The target was an Lrp/AsnC family transcriptional regulator from Actinomycetes.

Target sequence: MAEAPRKLDQLDVLLIKALAENPRTGFLELSRVTGVSRATVQSRVQRLEASGVITGHGPNIDLPAAGYPVLAFVSLQIAQGDLAQIATELARIPDVLEAYGTTGASDVLCRVAATSHEGLQRTLLRINEIPAVVRSTSVMALSEVVAPRYLSLLEAVQRPRPTRVPKSSLDAPGNRSNDEREGRYSDT

Starting minibinder: MSEIERIIDEMIRKILKASTLVMEIMQEEGDPKIVRLLKRILRDLLDILDFLEEIRERVRRAQ

Structure prediction before any mutation:
């Protein structure tokens, strides 16, 4: 994508964090949190939107609370050359939340939600009826071990890494603030 | 719950059970001709399931 930002800077991540924590936060409040002018906030958010980094400002939804407590992952093996057809057919099934082409033994991995185990079985039947689907395997999600998230990734990129030789920094009696380019700088 | 609703629910359970068995057979089947026949069975099971769901809705509304 031409014109898209190559990397997010610290202000970008702060804005994304504030919007992720409270999607209804206005530019004035974002200005207060980040310490930059409202005009700067507006320009940066608009750039993040135009570049496609921010895809939307929707609510976060808890599917069990919305009436969809059953979650499954469905791996599909499809007939040769039918990826476009399968994408069309899967997009028509509302219970298919997302689907990805994958490497390995299967061709597509779907995330599926349902109101009940009966509803999941109905959705599995509909998926397996698709002509392009040769085989499917499903596993039930029993519990959420880590909730879906993106912010932890973006924040990890912002932290400078320390020197990877802690023992040498202990052996050096002098300044360890270092180091040399592999070293970290102090944050302030 | 009416007796008719109970019978419809049991029919739905049997259709879903049958479809699960067909899908399990498909997972192990390598012959494309047999897979195509199994998919025709799944189509019919899905059609029957749709009819039963519609009947269940009408029974609930009509009392």
């Amino acid at each position: 994508m031409a014109e898209a930002p190559r990397k997010l800077d610290q202000l970008d991540v702060l804005l994304i964090k504030a919007l992720a924590e409270n999607p209804r936060t206005g530019f004035l409040e974002l200005s207060r949190v980040t310490g930059v002018s409202r005009a700067t906030v507006q320009s940066r958010v608009q750039r993040l939107e135009a570049s496609g980094v921010i895809t939307g400002h929707g609510p976060n939804i808890d599917l069990p609370a919305a009436g969809y407590p059953v979650l499954a992952f469905v791996s599909l093996q499809i007939a040769q050359g039918d990826l476009a057809q399968i994408a069309t057919e899967l997009a028509r099934i509302p219970d298919v939340l997302e689907a990805y082409g994958t490497t390995g033994a299967s061709d597509v991995l779907c995330r599926v939600a349902a109101t009940s185990h009966e509803g999941l079985q109905r959705t599995l039947l509909r998926i397996n009826e698709i002509p392009a689907v040769v085989r499917s395997t499903s596993v039930m999600a029993l519990s959420e071990v880590v909730a879906p998230r993106y912010l932890s990734l973006l924040e990890a990129v912002q932290r400078p890494r320390p020197t990877r030789v802690p023992k040498s920094s202990l052996d050096a009696p002098g300044n360890r603030s270092n180091d040399e380019r592999e070293g970290r700088y102090s944050d302030t | 719950m009416s007796e008719i609703e109970r019978i419809i629910d049991e029919m739905i359970r049997k259709i879903l059970k049958a479809s699960t068995l067909v899908m399990e057979i498909m997972q192990e089947e390598g012959d494309p001709k047999i897979v195509r026949l199994l998919k025709r069975i799944l189509r019919d099971l899905l059609d029957i399931l749709d009819f039963l769901e519609e009947i269940r809705e009408r029974v609930r509304r009509a009392q």

Every structure and every statement about binding here came from computation, not from experiment.

## Design 1: Leu46Tyr

Leu46, in the binder's second helix, lay against target Leu125 and Arg126. With tyrosine there, the modelled interaction got far weaker. The binder could no longer be placed reliably, perhaps because the ring was too bulky for this spot.

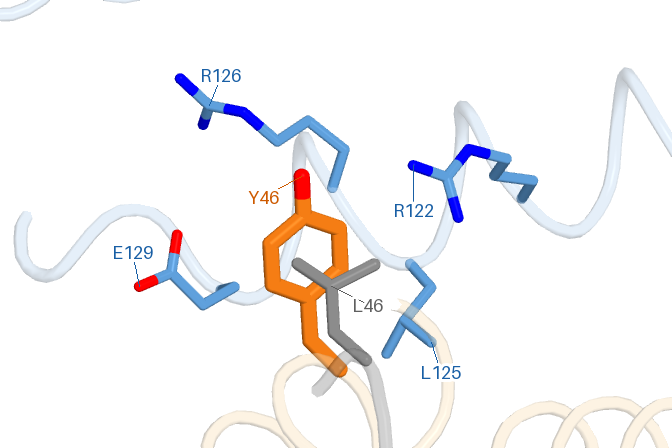
Leu46Tyr, with the old side chain in gray, the new one in orange, and target Arg122, Leu125, Arg126 and Glu129 in blue. In every panel, a dashed line is a polar contact in that particular model; the description keeps to bonds found in a majority of the models.

## Design 2: Gln27Asn

Gln27, in the binder's first helix, touched target Ser136 and hydrogen-bonded to its backbone. The modelled interface improved with asparagine, and this design became the parent. Asn27 kept that bond, rested against target Arg135 and made a backbone hydrogen bond to it. The shorter amide probably let the helix settle closer to the target's strand.

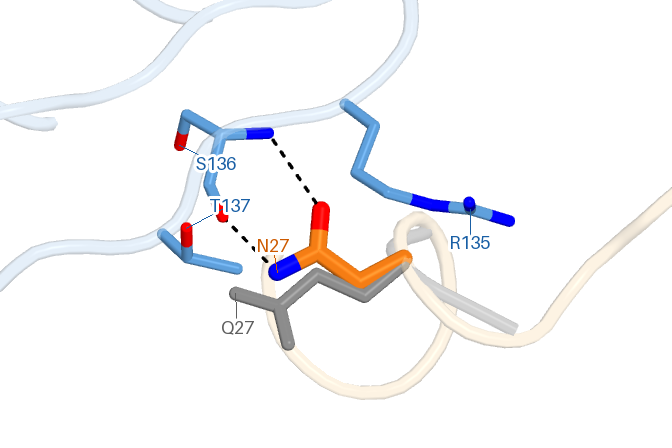
Gln27Asn beside target Arg135, Ser136 and Thr137.

## Design 3: Ser19Tyr, Leu42Gln, Glu53Gln

Binder Ser19 (first helix) touched target Leu125. On the second helix, Leu42 met target Leu125 and Asn128, and Glu53 formed a salt bridge with target Arg122. The modelled interface deteriorated sharply, leaving no dependable binding geometry. Crowding, lost hydrophobic packing and lost charge pairing could each have contributed.

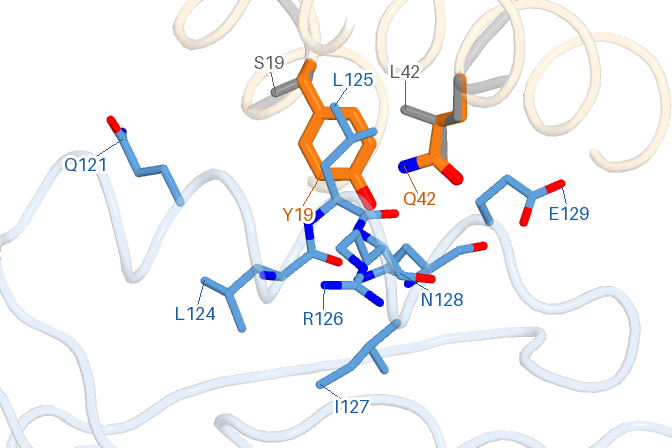
Ser19Tyr and Leu42Gln overlaid on the parent's pose, near target Leu125 and Asn128.

## Design 4: Arg13Lys, Thr20Met, Met23Ile

Along the binder's first helix, Arg13 grazed target Glu118, Thr20 grazed target Gln121, and Met23 covered target Leu124, Leu125 and Asn128. Together the swaps made the modelled interaction stronger, and all were carried forward.

Lys13 stayed peripheral, Met20 lay against target Gln121 and Leu124, and Ile23 kept only target Asn128. Binder Leu16 also gained target Arg122. The long Met20 may have taken over hydrophobic packing from position 23, though no swap was tested alone.

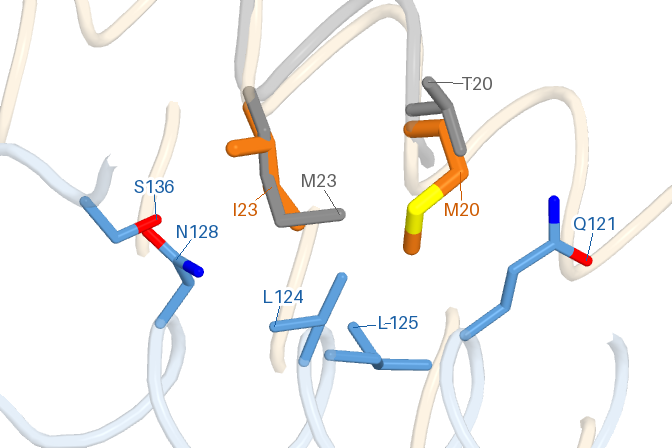
Met23Ile and Thr20Met with target Gln121, Leu124, Leu125 and Asn128.

## Design 5: Asn27Tyr

Binder Asn27 was hydrogen-bonded to the target strand at Arg135 and Ser136. Tyrosine gave a weaker modelled interaction than the parent's. It lay along target Arg135, Ser136 and Thr137 without those bonds, suggesting that broader contact could not replace polar pairing.

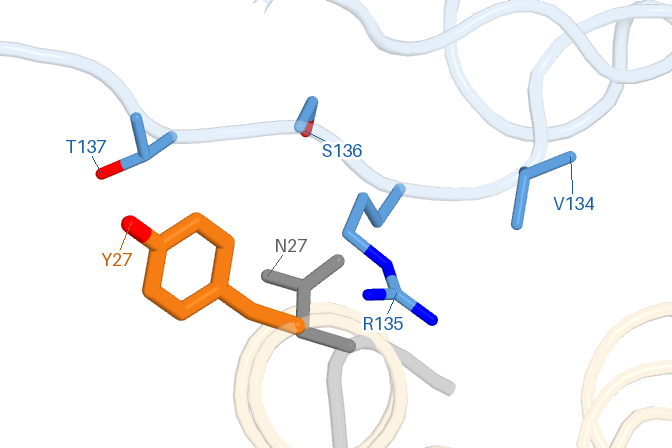
Asn27Tyr alongside target Val134 through Thr137.

## Design 6: Glu28Ala

Glu28, late in the binder's first helix, only brushed target Arg135. The modelled interface was essentially unchanged by alanine, so the parent stayed. Ala28 made no lasting target contact, and the acid had apparently contributed little.

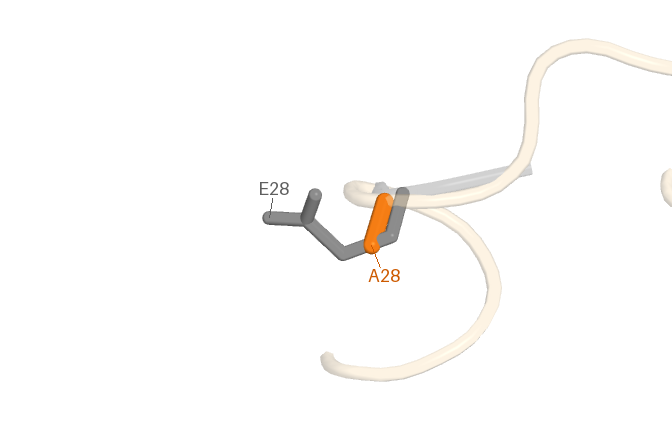
Glu28Ala, with no target residue near enough to show.

## Design 7: Met20Leu

In the parent, binder Met20 rested on target Gln121 and Leu124. Swapping it for leucine made the modelled interaction much weaker. Leu20 retained Gln121 but lost Leu124, which the earlier threonine had also missed. Methionine's longer, unbranched chain probably supplied the necessary reach.

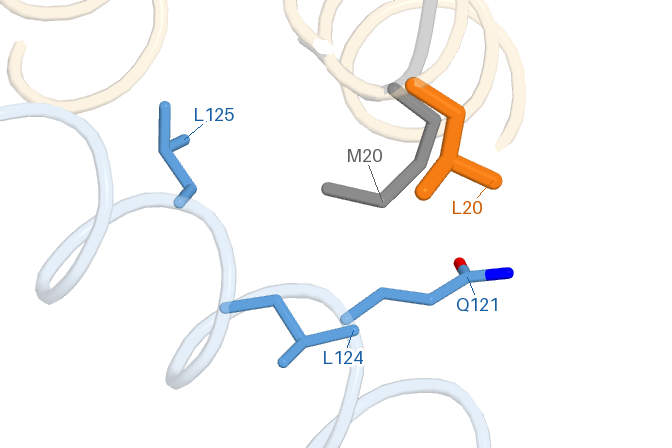
Met20Leu facing target Gln121, Leu124 and Leu125.

## Design 8: Leu49Glu

Leu49, on the binder's second helix, leaned on target Arg122. With glutamate, the modelled interaction held about level, and the swap was not kept. Glu49 preserved the contact and added a salt bridge, while binder Glu53 stopped packing against the same arginine. The gain and loss may have cancelled.

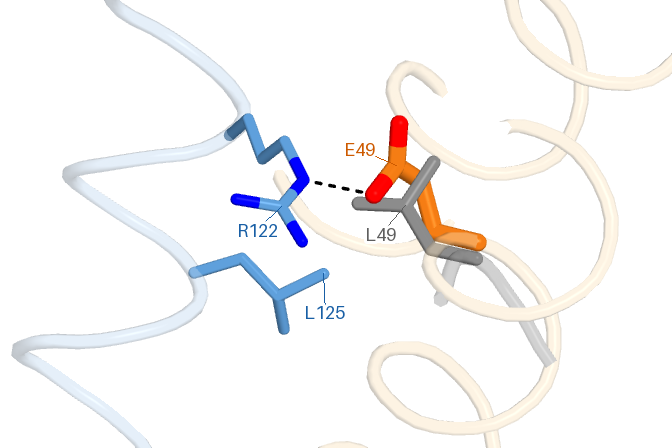
Leu49Glu next to target Arg122 and Leu125.

## Design 9: Ser19Gly, Met26Phe, Glu28Val

On the binder's first helix, Ser19 touched target Leu125, Met26 touched target Asn128, and Glu28 skimmed target Arg135. The modelled interface came out much like that of the parent, which was retained.

Phe26 reached target Asn128 and Val134, while Gly19 and Val28 made only glancing contact. Binder Met20 and Ile23 gained target Leu125, but binder Leu42 lost it, and binder Glu29 lost a backbone hydrogen bond to target Arg135. These shifts possibly balanced out.

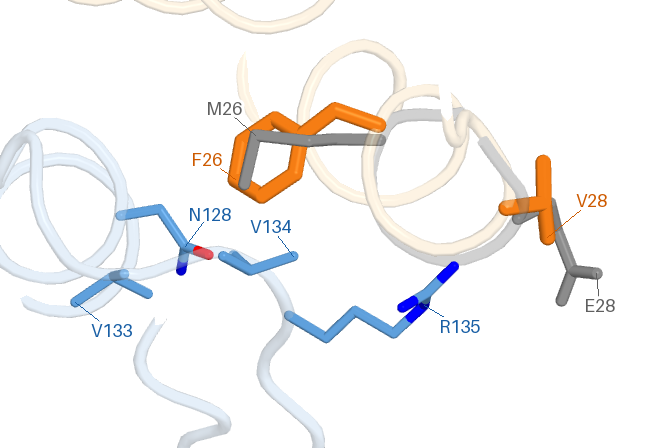
Met26Phe and Glu28Val near target Asn128, Val134 and Arg135.

## Design 10: Ser19Phe, Leu42Glu, Leu49Phe

Binder Ser19 and Leu42 shared target Leu125, Leu42 also met target Asn128, and binder Leu49 lay on target Arg122. A large deterioration of the modelled interface followed, with no trustworthy placement of the binder. A ring or a charge beside the target leucine may have been unfavorable, but the swaps' effects could not be separated.

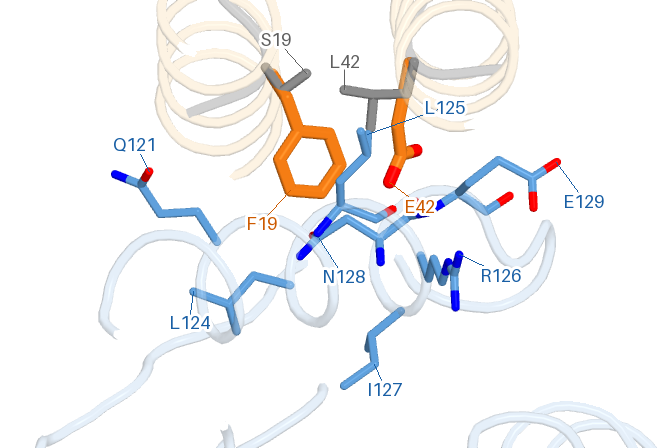
Leu42Glu and Ser19Phe superimposed on the parent's pose, near target Leu125 and Asn128.

## Design 11: Ile23Val

Binder Ile23 sat against target Asn128. The modelled interaction became far weaker with valine, which is just one carbon smaller. Val23 still touched Asn128, but binder Leu16, Met20 and Met26 lost target Arg122, Leu124 and Asn128, respectively. The larger side chain may have helped seat the whole helix.

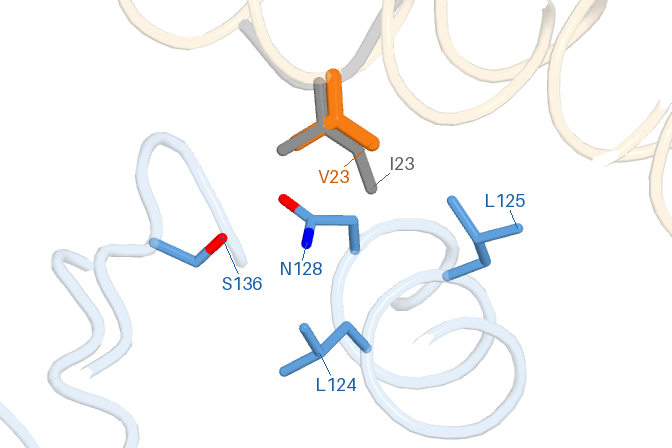
Ile23Val with target Leu124, Leu125, Asn128 and Ser136.

## Design 12: Asn27Asp

The parent's Asn27 bonded to target Arg135 and to the backbone of target Ser136. With aspartate, the modelled interface deteriorated. Asp27 kept the backbone hydrogen bond to Arg135 and bonded to target Thr137, but lost Ser136. A likely reason is that a carboxylate, unlike an amide, cannot donate a hydrogen bond to a backbone carbonyl.

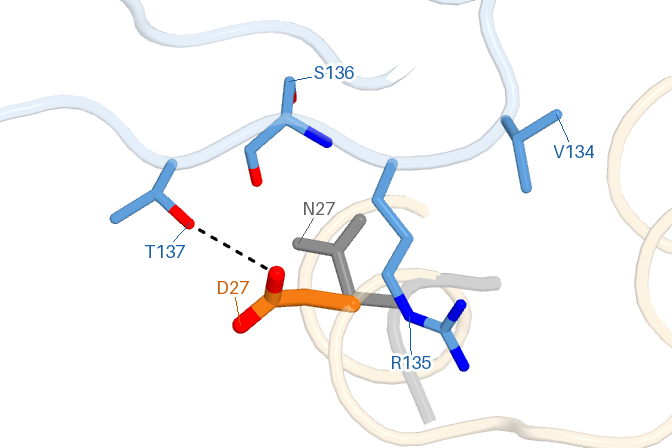
Asn27Asp beside target Val134 through Thr137.

## Design 13: Leu16Asn

Leu16, in the binder's first helix, nestled among target Glu118, Gln121 and Arg122. Asparagine left the modelled interaction much weaker, and no reliable complex emerged. Leucine probably packed against the carbon stems of these polar residues, a role that suits a small amide poorly.

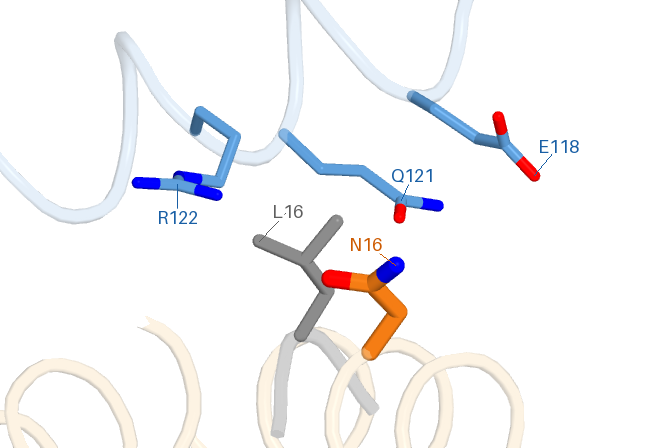
Leu16Asn among target Glu118, Gln121 and Arg122.

## Design 14: Met26Val, Leu45Pro, Asp50Asn

Binder Met26 touched target Asn128. On the second helix, Leu45 grazed target Leu125 and Asp50 formed a salt bridge with target Arg126. The modelled interface deteriorated badly, and the binder's position became uncertain. Proline may have disrupted the helix, although the lost charge or the shorter residue 26 could also have mattered.

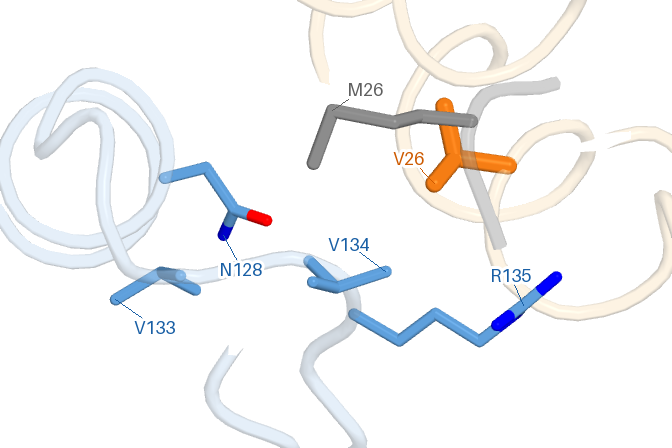
Met26Val near target Asn128, Val133, Val134 and Arg135.

## Design 15: Ser19Gly

Binder Ser19 rested against target Leu125. With glycine as the only swap, the modelled interaction got stronger, giving a new parent.

Gly19 hardly met Leu125, but binder Ile23 gained target Leu124 and Leu125, and binder Lys39 packed against target Ile130. Some contacts went, including that of binder Leu42 with Leu125. Removing the side chain may have let the first helix fit more closely over the target leucines. In design 9, the accompanying swaps had apparently offset this benefit.

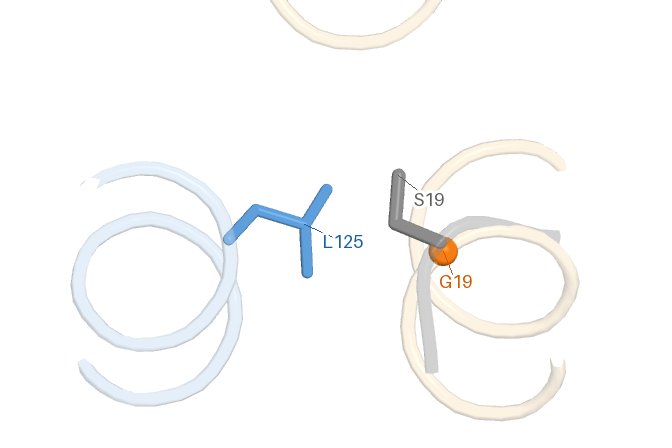
Ser19Gly opposite target Leu125.

## Design 16: Gly30Asp

Gly30, in the loop between the binder's helices, had no persistent target contact. Aspartate made no appreciable difference to the modelled interface and was not adopted. It too stayed clear of the target, which probably explains the result.

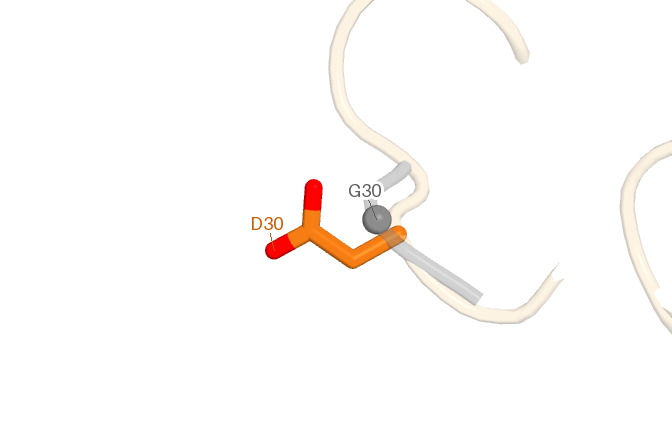
Gly30Asp, with no target residue close enough to draw.

## What the predictions favored

Design 15 was the best overall, with a modelled interaction far stronger than the starting binder's. It carried Arg13Lys, Ser19Gly, Thr20Met, Met23Ile and Gln27Asn.

Final sequence: MSEIERIIDEMIKKILKAGMLVIEIMNEEGDPKIVRLLKRILRDLLDILDFLEEIRERVRRAQ

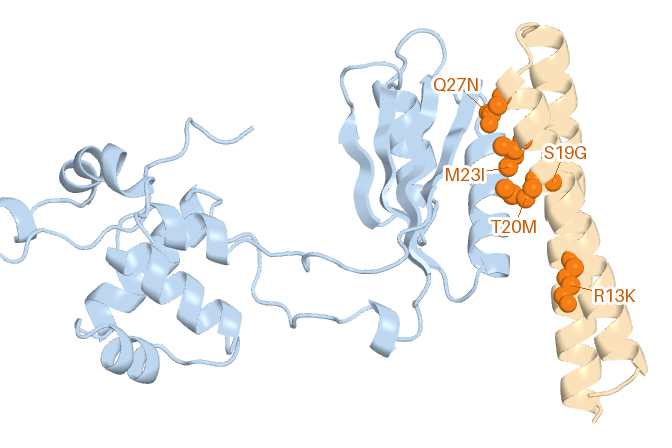
The final complex, with the target in pale blue, the binder in pale orange and side chains that differ from the start as orange spheres.

On the binder's first helix, the predictions favored hydrophobic Leu16, Met20 and Ile23 against the target helix from Glu118 to Asn128, with glycine at 19 beside target Leu125. Position 27 did best with asparagine, a short amide hydrogen-bonded to the target strand at Arg135 and Ser136.

On the second helix, binder Leu42, Leu46 and Leu49 covered the target from Arg122 to Glu129. Binder Lys39 hydrogen-bonded to the backbone of target Asn128, Ile130 and Val133, while binder Arg43 and Asp50 formed salt bridges with target Glu129 and Arg122, respectively. None of these charged binder residues was tested alone.

Binder positions 28, 30 and 49 tolerated the single swaps tried. The predictions argued against asparagine at 16, leucine at 20, valine at 23, tyrosine or aspartate at 27, and tyrosine at 46. Aromatic rings at 19, polar residues at 42 and proline at 45 also looked worth avoiding, although each appeared only alongside other swaps.